The target is an archaeal elongation factor 1-beta, or possibly one domain of it, a protein that promotes nucleotide exchange during translation. The nanobody was modelled against a site made mostly of beta strands, where nonpolar side chains lie among acidic and basic ones.

Target sequence: MGEVGMQYRVLPEGLDVDLDKLKHEIAKALPKEAALRASETRPVAYGLNALHVLIVIDDKKGGAEQIEDAISKVPGVQSVEIVEMGLL

Starting nanobody: DVQLVESGGGLVQAGGSLRLSCAASGFTVGYAHMYWGRQAPGKGREWVSDIGFRGGTTYYASSVKGRFTISRDNAKNTLYLQMNNLKPEDTALYYCVKERFPLDDGAPDVWGQGTQVTVSS

Computed backbone of the complex, before any changes:
């Protein structure tokens, strides 16, 4: 009965990408077994922010491998990198 | 309690090298997302490098890629930044950060006080 948390850094393609809209598109793109639980913007360099997202999935159901690929295909995403994961 | 203490900074001539250390207490570095940042005089904070959980994947800002190497030693509970071919624009206060997990945890990120690196031309 455990949830696995996976925390990703999502770098937008440019400064013109609306990070709130990107967050919602990411939530819609996730496999059915996963949910976006939290997000936060964080500075990467002067003038550029990344979106950090916490994705959760039940460790009994699988599907974790598809999450990064799903995020990477969302329009406006330059890169997605896992920064931490663990049981919640 | 969680603490981060940086060391290894100093004055160095351009082209030189320094190795920074970030000694951690109150948590195990191998299970945490940690990164190095820097702040030059009169500038905002800049992300420099991080290391993925369990030390598998490393990431670098374009301004330092190829010159800086992040690593950690879990036995010593210490994060490192090897800085080679230093340039005057690398002059900054360098600090390490432990990012909170999960992201919606009530506890804040933990910041070290930083170590000064000054690169003379």

Numbering runs sequentially along each chain and follows no antibody scheme. All structures and outcomes here were predicted rather than measured, and real binding may differ. Each variant was built on the best design so far, called the reference, and compared with it.

## Variant 1: F101A

F101A, in CDR3, ranked far worse than the starting design. The phenylalanine had lain against target G5, Q7, L54, E84, M85, G86 and L88, and the alanine variant could not be placed reliably. Glycines leave room on a sheet for a large ring, and a methyl group probably left that space empty.

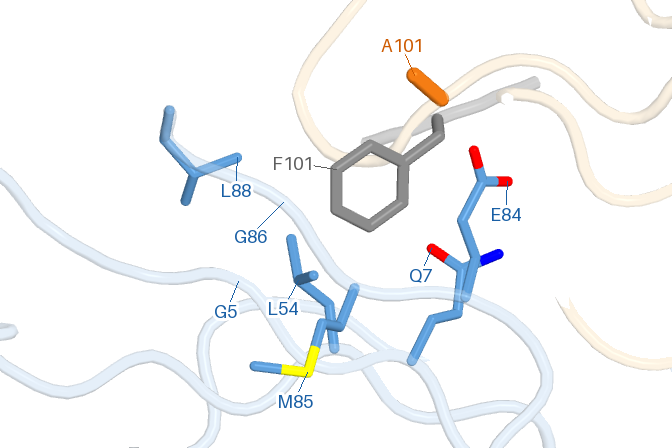
F101A laid onto the reference pose, with the old side chain gray, the new one orange, and target residues including G5, G86 and L88 blue. Each close-up shows one of several predicted models, with close polar atoms joined by dashes; a bond that most other predictions lack is treated as absent in the text.

## Variant 2: L103H

The calculation strongly disfavored L103H, also in CDR3. The leucine had contacted target Q7, A38, S39, E40, H52 and V53, with its backbone hydrogen-bonded to Q7. No dependable pose emerged for histidine, whose flat, polar ring may fit poorly in a space suited to a branched aliphatic group.

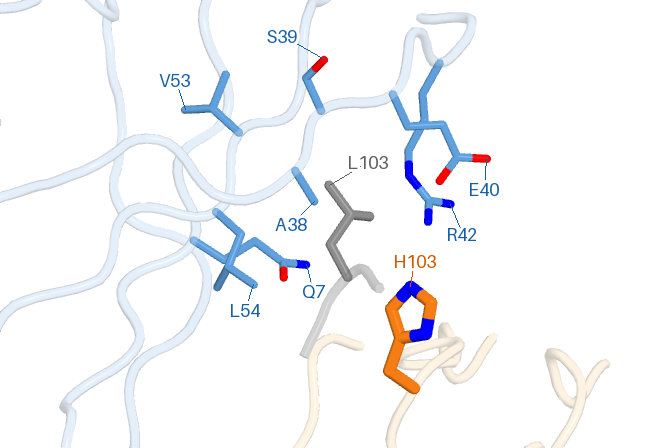
L103H on the reference pose, near target Q7, A38, S39 and V53.

## Variant 3: F101H

F101H was predicted to be very harmful and left the binding geometry uncertain. Histidine is aromatic, but smaller and more polar than phenylalanine. Taken with the alanine result, this suggested that the patch around target G5 and G86 needs a broad, nonpolar surface.

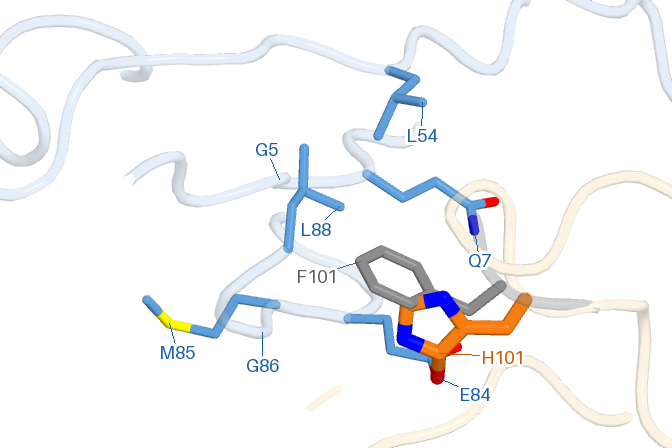
F101H among target G5, Q7, M85, G86 and L88.

## Variant 4: A32Y

With A32Y in CDR1, the design ranked much worse. The alanine had only grazed target E84, and the variant had no trustworthy pose. The contacts do not explain the result, though there may have been too little room for tyrosine.

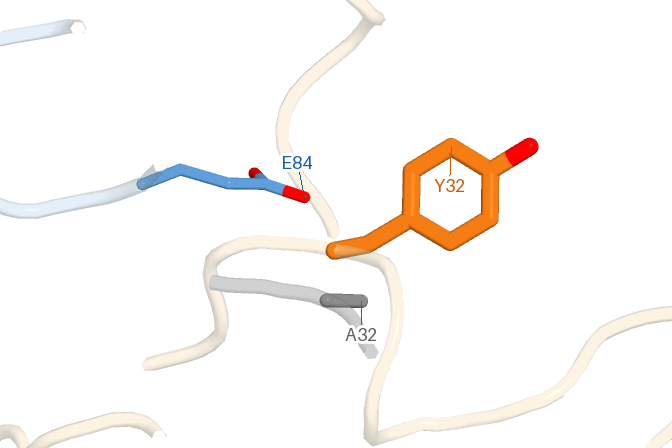
A32Y overlaid on the reference pose, beside target E84.

## Variant 5: H33Y

H33Y, at the next CDR1 position, ranked better and became the reference. Histidine had rested against target V83 and E84, with a backbone hydrogen bond to E84, whereas tyrosine contacted V83 and H52. The larger ring perhaps spanned the strands more effectively.

The surrounding interface shifted too. Binder W47 gained contact with target P43 and A45, and binder T57 gained a backbone hydrogen bond to R9, while binder Y59 lost target E81 and F101 lost L54.

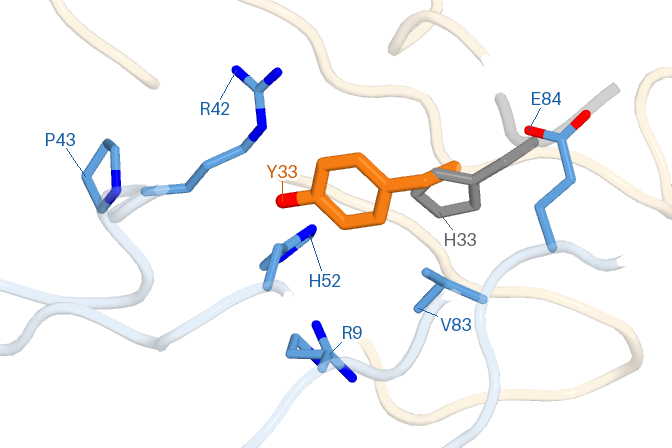
H33Y with target R9, H52, V83 and E84.

## Variant 6: Y33Q

Changing the same position again, Y33Q, was disfavored, so tyrosine stayed. Glutamine hydrogen-bonded to target R9 but gave up the contacts with H52 and V83. Binder T57 also lost its backbone hydrogen bonds to R9 and E81, and binder E99 its hydrogen bond to Q7. The new polar contact apparently could not replace the ring's packing.

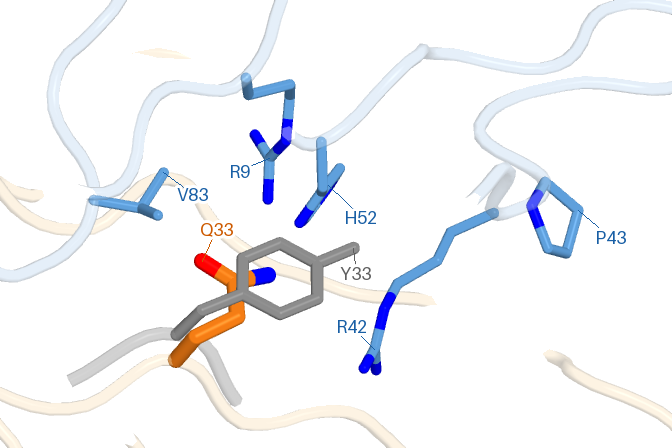
Y33Q near target R9, H52 and V83.

## Variant 7: Y59L

The calculation favored Y59L in CDR2, and it was carried forward with H33Y. In the reference, the tyrosine sat against target R9, L11 and V44, and leucine touched the same residues. The contacts therefore do not explain the gain, although leucine is chemically a good match for target L11 and V44.

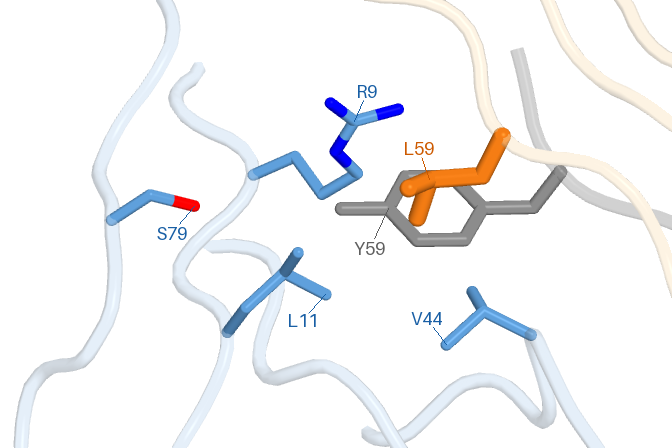
Y59L beside target R9, L11 and V44.

## Variant 8: R100S and F101R

Together, R100S and F101R in CDR3 ranked far worse, and the complex could not be modelled with confidence. Binder R100 had made a salt bridge to target E40 and a backbone hydrogen bond to Q7, despite lying near the like charge of R42. Serine cannot form that bridge, and arginine at 101 put a charge in place of the nonpolar ring. Either change could have been responsible, though the other substitutions at 101 make it a plausible contributor.

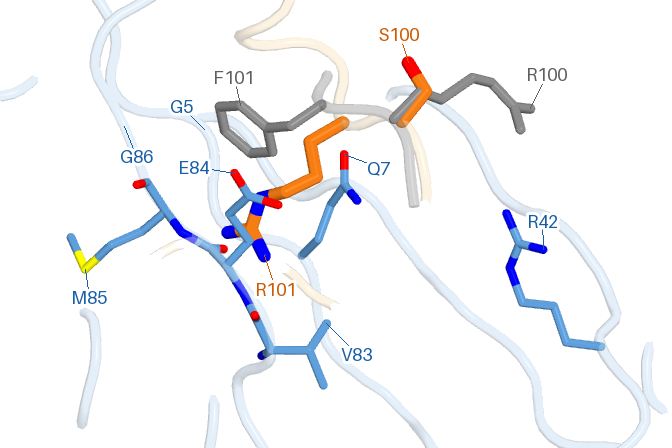
R100S and F101R on the reference pose, with target G5, Q7, R42 and E84.

## Variant 9: F53L and D104V

Pairing F53L in CDR2 with D104V in CDR3 was predicted to be harmful. Leucine kept the phenylalanine's contacts with target I82, V83 and E84, but lost M85 and the backbone-to-backbone hydrogen bond with V83. The aspartate had formed a salt bridge with target R37 and touched A38, while valine made no lasting contact. Both positions lost interactions, so the cost could not be assigned to one.

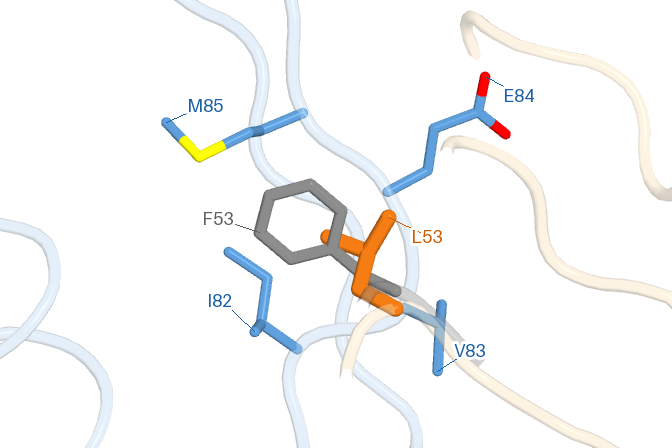
F53L against target I82, V83, E84 and M85.

## Variant 10: G52E and F53R

G52E and F53R, adjacent in CDR2, were together predicted to be helpful, and both entered the reference. Where glycine had scarcely reached target V83, glutamate formed a salt bridge with R9, although it also lay against the like-charged E81. Arginine at 53 kept contact with target I82 and V83, and traded E84 and M85 for E81. Its backbone hydrogen bond went to E81, where the phenylalanine's had gone to V83.

Binder A32 now made a backbone-to-backbone hydrogen bond with V83, binder Y33 reached target R42, and binder L59 lost R9. Better charge matching with target R9 and E81 may have helped, but neither change was tested alone.

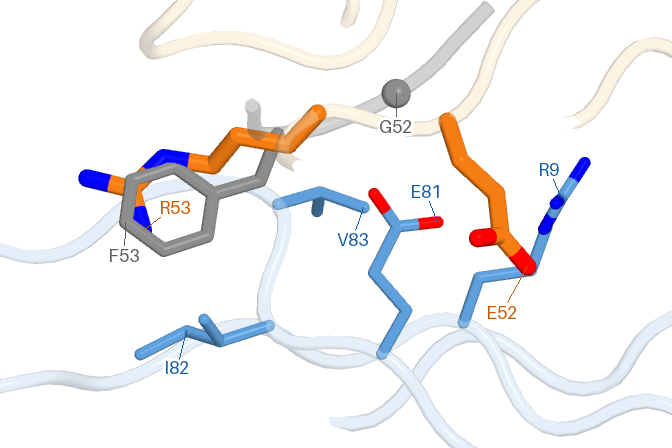
G52E and F53R, with the old binder laid onto the new pose, near target R9, E81, I82 and V83.

## Variant 11: E99S

E99S in CDR3 was heavily disfavored. The glutamate had hydrogen-bonded to target Q7 and H52 and formed a salt bridge with R42. The variant gave no reliable pose, presumably because a short, neutral serine could not sustain this network.

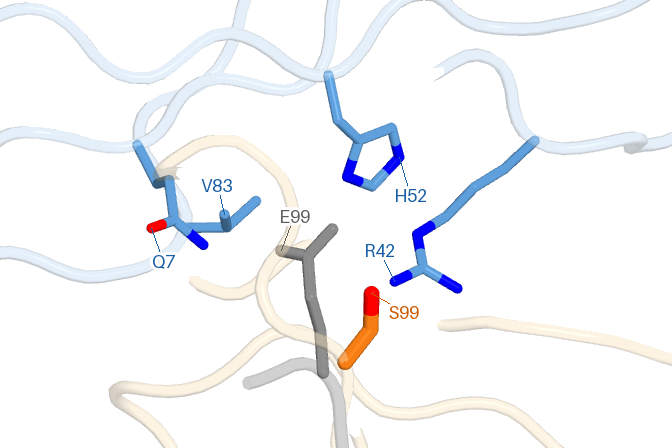
E99S placed on the reference pose, among target Q7, R42 and H52.

## Variant 12: Y31K and D50Y

The variant combining Y31K in CDR1 and D50Y in CDR2 ranked much worse and could not be positioned with any certainty. Binder Y31 had only brushed target V83 and E84, whereas D50 had a salt bridge with R9. Replacing that small acid with a bulky ring is a plausible cause, but the two changes were not separated.

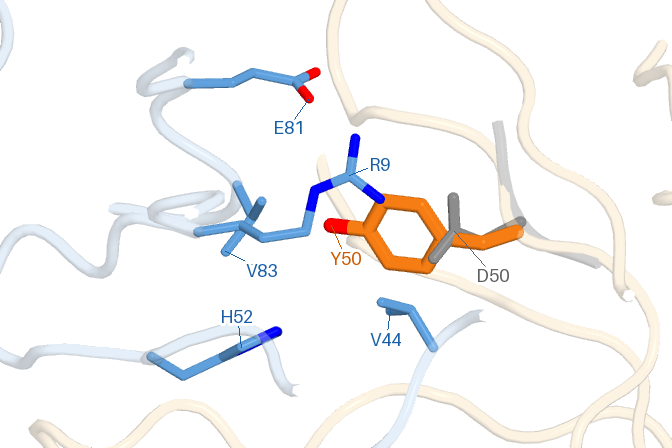
D50Y superimposed on the reference pose, near target R9, V44 and H52.

## Variant 13: E52R

Reversing a CDR2 charge with E52R ranked worse. Glutamate had paired with target R9 while lying near E81, and arginine did the opposite, bridging to E81 while pressing against R9. Binder Y33 also lost target R42, and binder R54 lost its salt bridge to E68 on a target helix. Of the two neighboring charges, R9 seemed the more useful partner for this position.

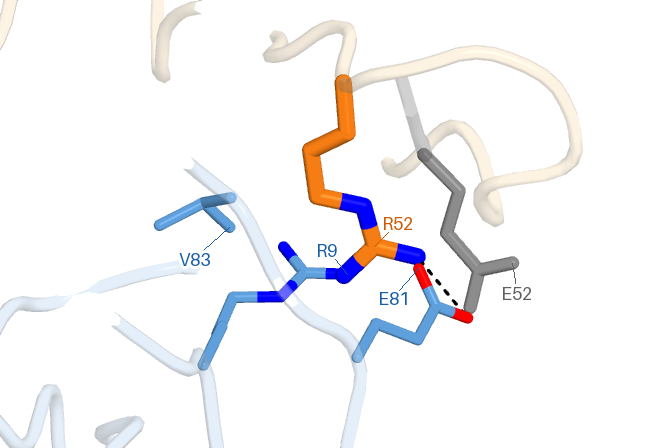
E52R with target R9, E81 and V83.

## Variant 14: D104L

The CDR3 change D104L was predicted to do substantial harm, leaving no credible pose. Leucine could not replace the aspartate's salt bridge to target R37, beside A38. This fit the loss of contact seen with valine and suggested that the position needs a charged partner for R37 more than nonpolar bulk.

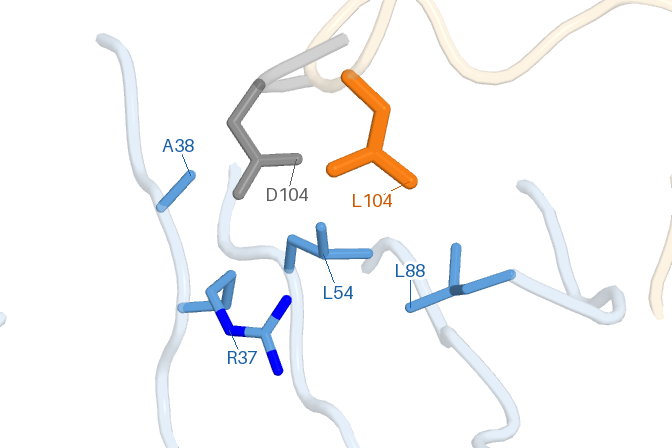
D104L near target R37, A38, L54 and L88.

## Variant 15: E99L

E99L ranked far below the reference. Leucine still touched target R42, but lost the salt bridge to it and the hydrogen bonds to Q7 and H52. Binder A32 and R53 lost their backbone hydrogen bonds to the target, and Y33 lost R42. New contacts from binder L59 to target R9 and from L103 to E40 did not compensate. With serine also disfavored, the carboxylate appeared to be what mattered.

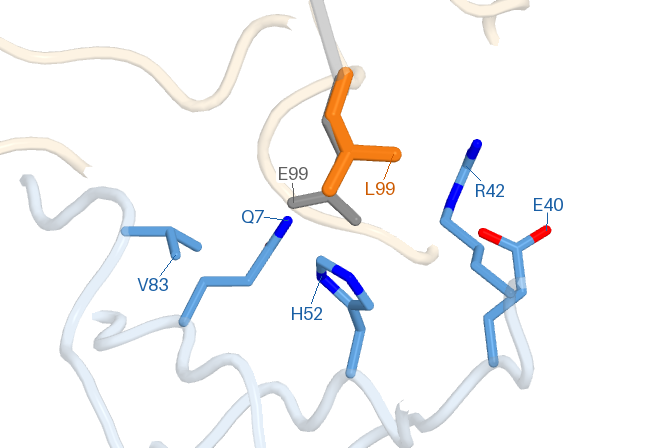
E99L among target Q7, E40, R42 and H52.

## Variant 16: L59E and L103Q

The calculation strongly disfavored L59E in CDR2 together with L103Q in CDR3, and gave no convincing pose. Binder L59 had contacted target L11, while L103 had nestled among Q7, A38, S39, H52, V53 and L54. Both changes put polar groups at packing positions. The result echoed L103H, but the share of each change remained unknown.

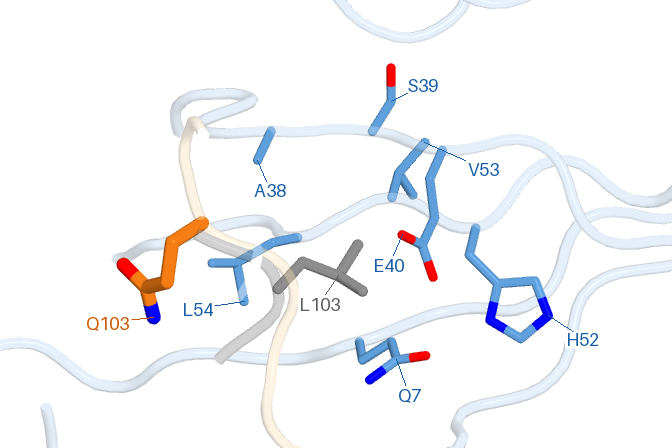
L103Q with target Q7, A38, H52, V53 and L54.

## The final design

The best design was variant 10, carrying H33Y, G52E, F53R and Y59L. It ranked far better than the start, and its interface was predicted with moderate confidence.

Final nanobody: DVQLVESGGGLVQAGGSLRLSCAASGFTVGYAYMYWGRQAPGKGREWVSDIERRGGTTLYASSVKGRFTISRDNAKNTLYLQMNNLKPEDTALYYCVKERFPLDDGAPDVWGQGTQVTVSS

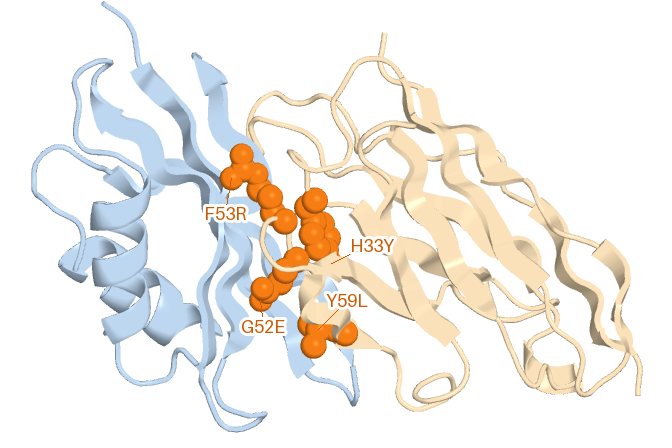
The whole final complex, with the target pale blue, the binder pale orange, and side chains that differ from the start as orange spheres.

## What the target wants

In CDR3, the predictions favored nonpolar packing flanked by acids. That meant a large hydrophobic ring at binder 101, over target G5 and G86, and leucine at 103, near target A38 and V53. On either side, they favored glutamate at 99 for target Q7, R42 and H52, and aspartate at 104 for target R37.

Outside that loop, they favored tyrosine at binder 33, against target H52 and V83, a small residue at 32, and leucine at 59, beside target L11. Acids at binder 50 and 52 paired with target R9, and arginine at 53 lay along target E81 to V83, although positions 50 and 53 were changed only in combinations.

By these predictions, the things to avoid are smaller or more polar residues at 101, polar ones at 103, bulk at 32, glutamine in place of the ring at 33, and removing or reversing the negative charges that face the target's arginines.